Mutating a nanobody against a DUF7668 protein

A tryptophan, in the company of loops bearing lysine and arginine, marked the site on this target, a DUF7668 domain-containing protein from the unclassified Microgenomates group. The binder was a nanobody, numbered here sequentially along its chain. All structures and binding effects were computed, and confirming them would take experiments.

Target sequence: MLIALDQTVAEKIESAIRSIENELVNENYEKVVALTKDSRLTAKDVETALKNYSGKVTVAPGRVFDILEAIEISNFNPKAWAIDYDLWIDGKRSDLTLSLTVSFVGDETISSINNLHIL

Starting nanobody and first baseline: QVQLQESGGGLVQPGGSLRLSCSASGSTSSIDSMGWYRQALGKQRELVANIFDDGIEYYIDSVKGRFTISRDNAKNMVYLQMNSLKPEDTAVYFCNAERLSLRRGEPDDEYWGQGTQVTVSS

Predicted structure:
């Protein structure tokens, strides 16, 4: 899935997701939103969703990026990918999903949080 | 199929140590994680620690600093070093192995050993 994309695109998407995940692990919700642009959720929304879900976010194993789906959004400029990333909670993959749009402007990776919800 | 065999359980005094071992055999090349769960009498099975093939480790809070998980991928072994044991660590300990599903929404494959008893008592 992610590994079916151009290697540079796949690495940038993984890096963007890891940056958000790290801040979620550290419960830095203002910084989560600060890493993004035009996100549909505030830092309070992210905090509320996680506090309503039992457990704590933990780092996912690298294997998840081998199977992660990234769907290119048609006719979008700059080119963008839609991603549903299952958060890991207390060392296990969960049904709490971070829905993202990732796009590239030059060398810059831009992420937007669309939702954080149980799928 | 994957078969898991635990060893190393027993009776120990509070403050003592035990080392659990688990060997995996069969179709082991696609295992993504190995770990340990425990089940105390009258309670649900709970994750204790797991380790992924990329070396990421997870521990529940009650065992952090006392238990250490490790994995020998060449031998398909996982170990749990349990130090500073307490009566509340008394349980049957199960080795677990998982293969992450390639498809979203499909269950992961899980494999379990038969368990080894750990008893911490004066």
């Amino acid at each position: 899935m992610l590994i079916a994309l151009d290697q540079t695109v796949a690495e940038k998407i993984e890096s963007a997701i890891r940056s958000i995940e790290n801040e979620l692990v550290n419960e830095n919700y203002e910084k989560v939103v600060a890493l993004t642009k035009d996100s549909r959720l505030t830092a309070k929304d992210v905090e509320t969703a996680l506090k309503n879900y039992s457990g704590k976010v933990t780092v996912a194993p690298g294997r998840v990026f081998d199977i992660l789906e990234a769907i290119e959004i048609s006719n979008f400029n700059p080119k963008a990918w839609a991603i549903d990333y299952d958060l890991w909670i207390d060392g296990k993959r969960s049904d709490l999903t971070l829905s993202l749009t990732v796009s590239f402007v030059g060398d810059e990776t831009i992420s937007s949080i669309n939702n954080l919800h149980i799928l | 199929q994957v078969q898991l065999q635990e060893s190393g359980g027993g009776l120990v005094q509070p403050g003592g140590s035990l080392r659990l071992s688990c060997s995996a055999s069969g179709s082991t090349s696609s295992i993504d994680s190995m770990g340990w769960y425990r089940q105390a009498l009258g309670k649900q099975r709970e994750l204790v620690a797991n380790i992924f093939d990329d070396g990421i480790e997870y521990y529940i809070d009650s065992v952090k600093g006392r238990f250490t998980i490790s994995r020998d991928n060449a031998k398909n072994m996982v170990y749990l070093q349990m130090n500073s044991l307490k009566p509340e660590d008394t349980a049957v300990y199960f080795c677990n192995a998982e293969r992450l599903s390639l498809r979203r929404g499909e269950p992961d494959d899980e494999y379990w050993g038969q368990g080894t008893q750990v008893t911490v008592s004066s």

The first design, R104W+D108W, replaced two charges in the nanobody's CDR3 loop. Arg104 had formed a salt bridge with target Asp86 and a hydrogen bond to Thr97, while Asp108 paired with target Arg93. Predicted binding was sharply reduced. The model could not place the nanobody reliably, perhaps because tryptophans were too bulky for these polar spots.

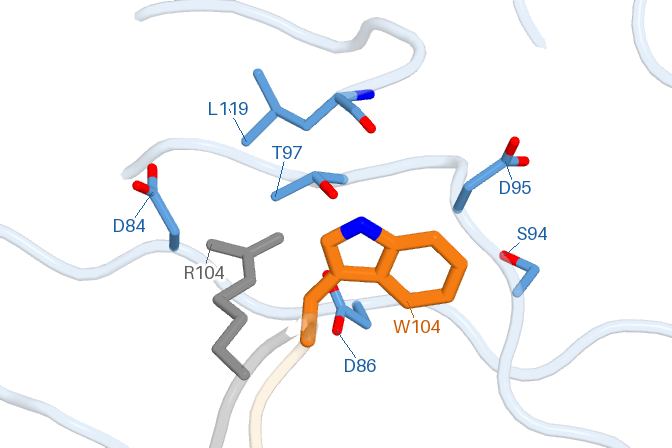
R104W laid onto the earlier pose, with the old side chain gray, the new one orange, and target residues including Asp86 and Thr97 blue. In every panel, a dashed line is a polar contact in that particular model; the text goes by what most predictions agree on, which may be fewer bonds.

S33T+L102P changed Ser33 in CDR1, which had no stable contact, and Leu102 in CDR3, which grazed target Arg63 and Ile67. The pair outperformed in silico and became the baseline. Neither new side chain made much contact, but nanobody Ser101 gained a backbone hydrogen bond to target Arg93. Proline may have steadied the loop.

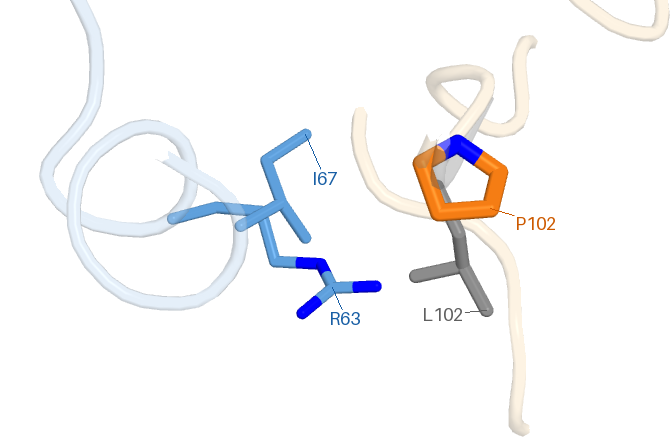
L102P beside target Arg63 and Ile67.

In D53L+Y58L+P102Y+D108R, the outgoing Tyr58 of CDR2 had rested against target Thr58, Asp90 and Gly91. Asp53 and Pro102 had brushed target Arg63 and Ile67, respectively, and Asp108 had paired with Arg93. This design was far less likely to bind, by the model. No dependable pose emerged. Repulsion between Arg108 and target Arg93 was one possible cause.

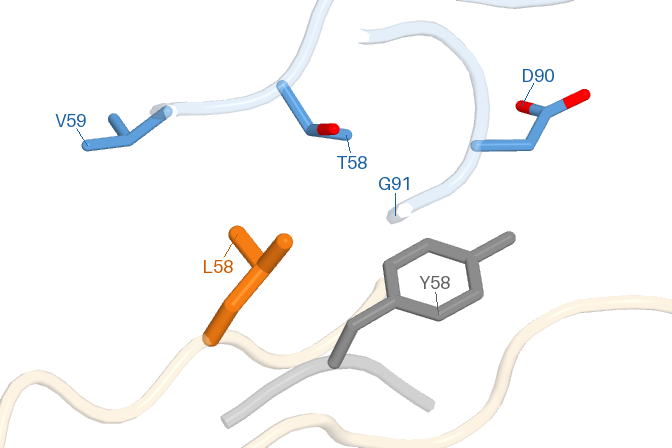
Y58L with target Thr58, Val59, Asp90 and Gly91.

D32W removed a CDR1 aspartate that lay against target Arg63 in a salt bridge. It was predicted to diminish binding. The tryptophan touched target Pro61, Arg63, Val64 and Trp88, but CDR3 lost its packing against Trp88 and its backbone bond to Arg93. The added surface apparently could not repay these losses, even with nanobody Asp53 taking over the salt bridge.

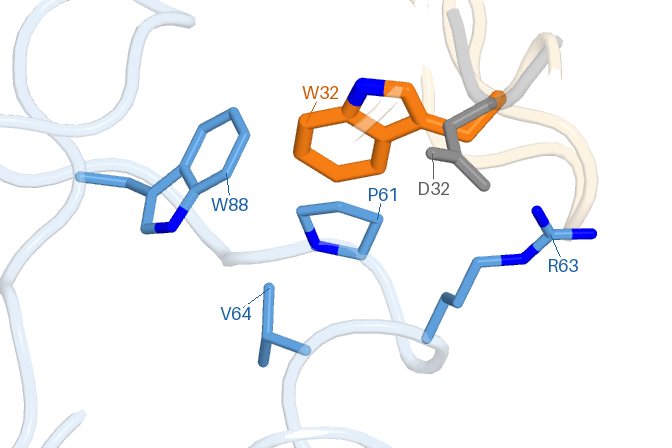
D32W among target Pro61, Arg63, Val64 and Trp88.

E98S+D108G took away CDR3 salt bridges to target Lys92 and Arg93. Predicted binding was essentially unchanged, and the baseline stayed. Neither replacement held a contact, but framework residues Tyr37 and Leu47 gained packing along target Asp90 to Lys92, which may have compensated.

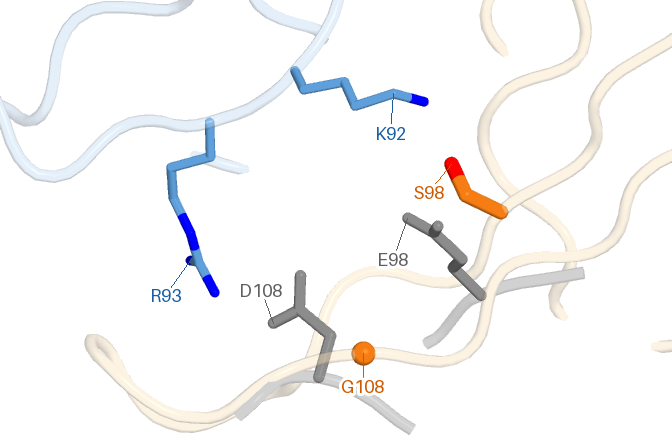
E98S+D108G near target Lys92 and Arg93.

F52G stripped CDR2 of a ring that leaned on target Pro61 and Trp88. The design was about as likely to bind, by the model, and was not kept. Glycine only skimmed Pro61, suggesting that the ring was dispensable.

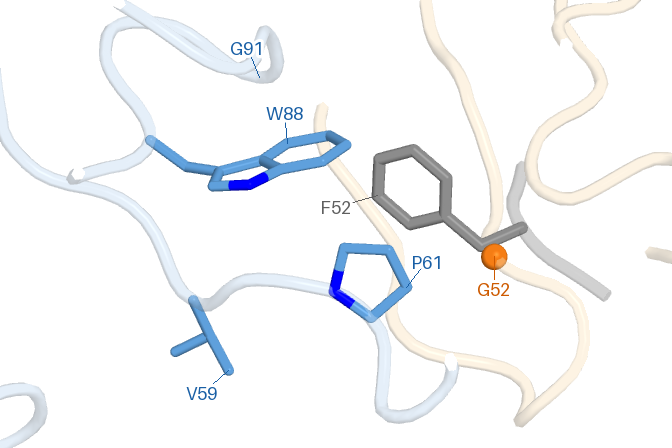
F52G with target Val59, Pro61, Trp88 and Gly91.

P102D put an acid where proline had lightly touched target Ile67. Predicted binding improved, making this the baseline. Asp102 formed a salt bridge with target Arg63, already a partner of nanobody Asp32. Matching that positive charge probably explained the gain, although framework and CDR2 contacts also shifted.

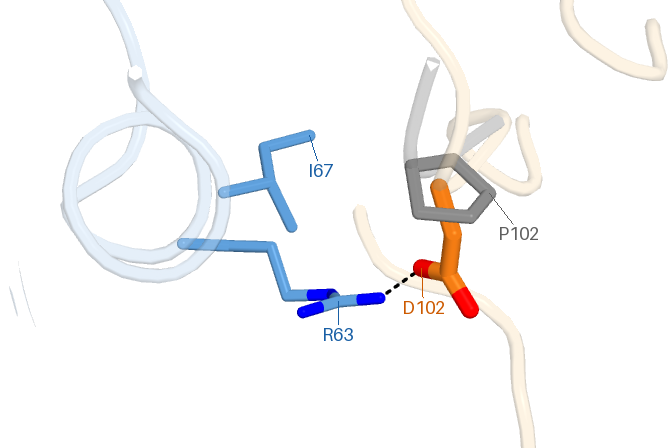
P102D beside target Arg63 and Ile67.

N50Q lengthened a CDR2 side chain that hydrogen-bonded to the backbone of target Gly91. The mutation was predicted to boost binding and was carried forward. Gln50 kept the bond and also settled against Gly91. Glycine leaves its backbone accessible, and the extra methylene likely allowed a closer fit.

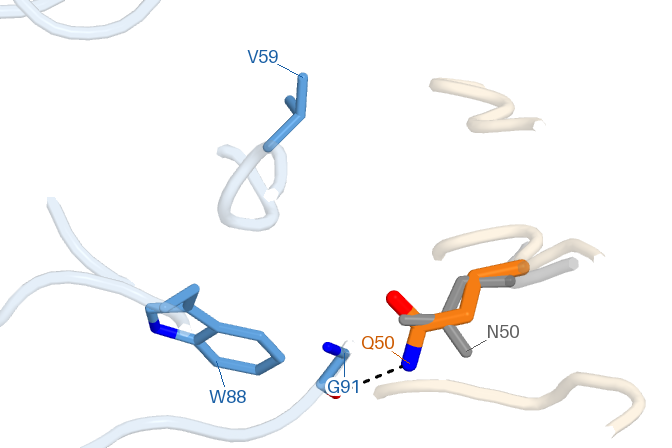
N50Q with target Val59, Trp88 and Gly91.

By now nanobody Thr33 touched target Pro61 and Trp88, while Phe52 lay along target Val59, Ala60 and Pro61. T33F+F52L changed both, and badly underperformed in silico. The replacements kept most of those partners, but the hydrogen bond to target Gly62 passed from nanobody Asp54 to Asp53. Since position 52 had tolerated glycine, crowding by Phe33 seemed plausible, though it was not tested alone.

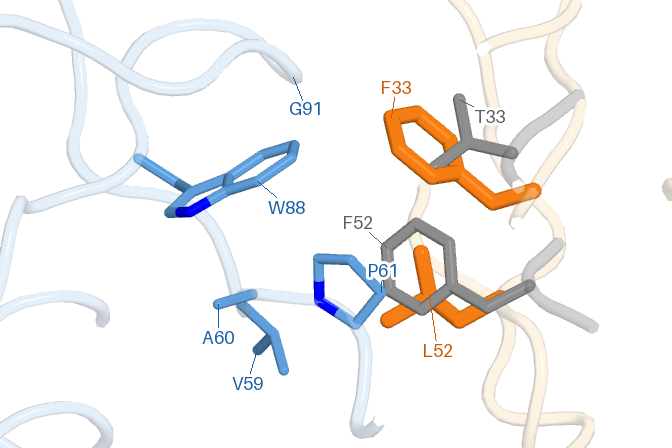
T33F+F52L around target Val59, Pro61 and Trp88.

F52H+D108N made the ring beside target Val59 to Pro61 polar and neutralized the partner of target Arg93. Predicted binding held level, so neither mutation was adopted. His52 hydrogen-bonded to the Val59 backbone while touching Ala60 and Pro61, and Asn108 hydrogen-bonded to Arg93. The new bonds may have offset the lost charge pair.

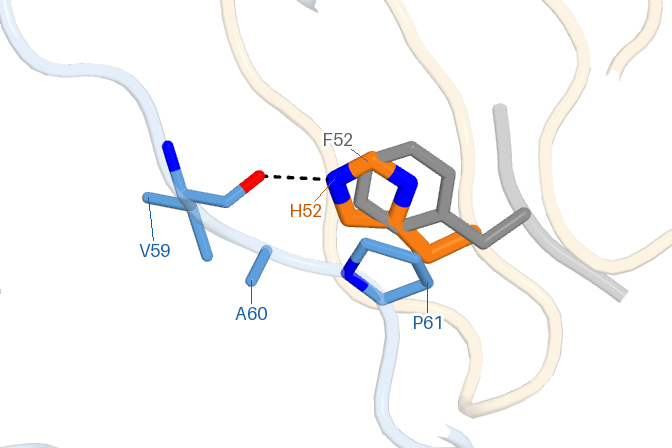
F52H against target Val59, Ala60 and Pro61.

R104Y+E110Q altered the arginine that engaged target Asp86 and Thr97, along with a CDR3 glutamate salt-bridged to target Lys92. The result was much less likely to bind, by the model. Tyr104 merely grazed target Asp84, and Gln110 touched Lys92 without a complementary charge. An ill-fitting ring, the lost charges or both could have been responsible.

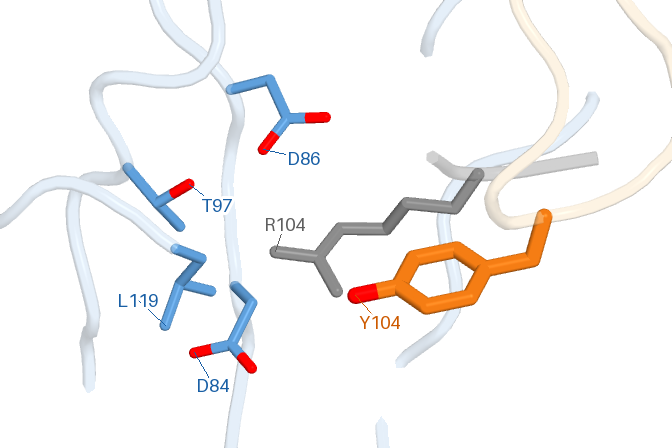
R104Y with target Asp84, Asp86, Thr97 and Leu119.

Y58T+R104K shrank a tyrosine then covering target Val25, Thr58 and Val59, and put lysine in place of the arginine facing target Asp86 and Thr97. It roughly matched the baseline in silico and was set aside. The new threonine scarcely reached Val59, the lysine found no lasting partner, and nanobody Asp102 lost its salt bridge. The contacts did not explain this tolerance.

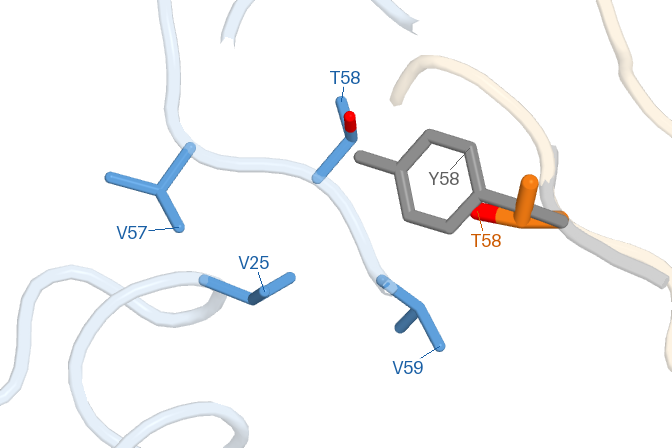
Y58T near target Val25, Val57, Thr58 and Val59.

F52H+D53S+Y58F+E110D revisited the rings flanking target Val59, replaced Asp53, which lacked a stable contact, and shortened the acid paired with target Lys92. Together they improved predicted binding and became the baseline. His52 again bonded to the Val59 backbone, Phe58 preserved the tyrosine's packing, and Ser53 stayed unengaged. Asp110 kept the salt bridge, while nanobody Asn96 gained a hydrogen bond to Lys92. The added bonds may have helped, but no single mutation could be credited.

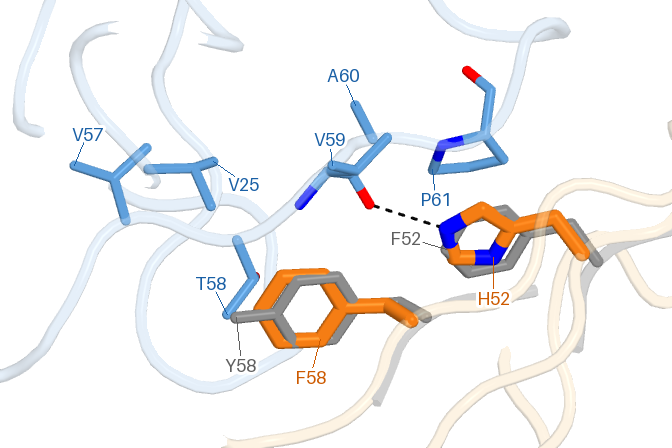
F52H+Y58F with target Val25 and Val57 through Pro61.

D32Q+H52N placed amides where aspartate had paired with target Arg63 and histidine had engaged target Val59 to Pro61. It was predicted to diminish binding severely. The model found no convincing arrangement for the complex. Losing the charge at position 32 was a possible reason, consistent with D32W, though Asn52 could have contributed.

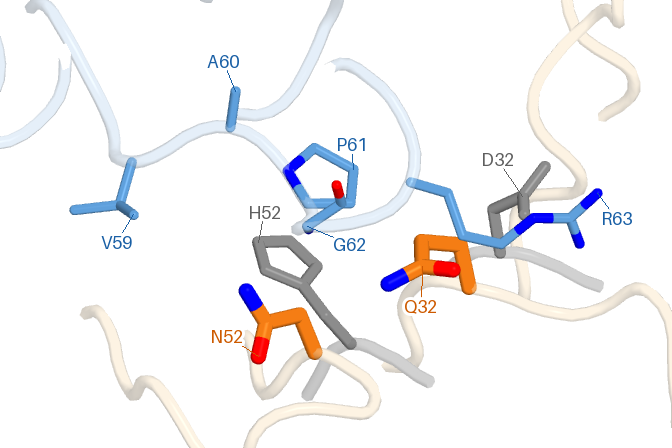
D32Q+H52N along target Val59 through Arg63.

S101T added a methyl group to a CDR3 residue whose backbone bonded to target Arg93. Predicted binding was effectively unchanged, and serine stayed. The bond persisted, as expected for a contact that did not use the side chain.

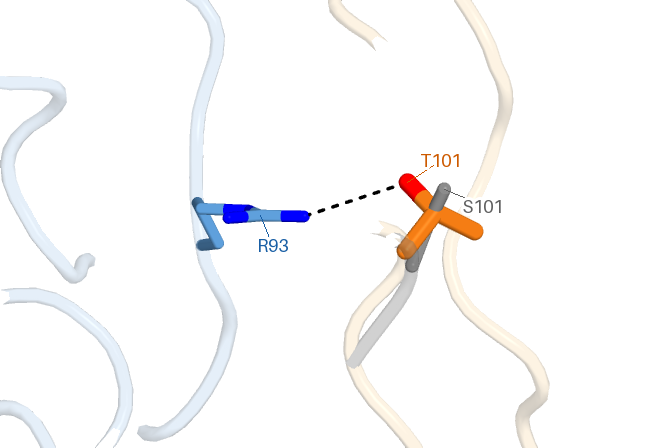
S101T beside target Arg93.

The best design overall carried S33T+N50Q+F52H+D53S+Y58F+L102D+E110D. Its interface was confidently modelled, and it far outperformed the starting nanobody in silico.

Final sequence: QVQLQESGGGLVQPGGSLRLSCSASGSTSSIDTMGWYRQALGKQRELVAQIHSDGIEFYIDSVKGRFTISRDNAKNMVYLQMNSLKPEDTAVYFCNAERLSDRRGEPDDDYWGQGTQVTVSS

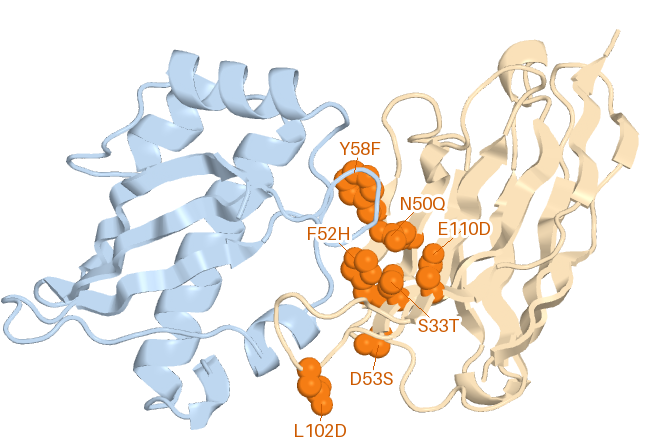
The final complex, with the target pale blue, the nanobody pale orange, and side chains that differ from the start as orange spheres.

The predictions favored a binder that met this target's positive charges with acids: Asp32 and Asp102 for Arg63, and Glu98 and Asp110 for Lys92. They also favored hydrogen bonds to the target's loop backbones, from Gln50 to Gly91 and possibly from His52 to Val59, alongside those of nanobody Tyr37 and Asp54. Packing came from modestly sized Thr33 and Leu100 on target Trp88, and from Leu47 and Phe58 around target Thr58.

Nanobody Arg104 and Asp108 supplied further salt bridges, although designs with lysine at 104, or glycine or asparagine at 108, held level. The clearest thing to avoid was tryptophan in place of Asp32. On the less certain evidence of combined mutations, the predictions also disfavored aromatic rings at 33 and 104, tryptophan or arginine at 108, and neutral amides at 32 and 110.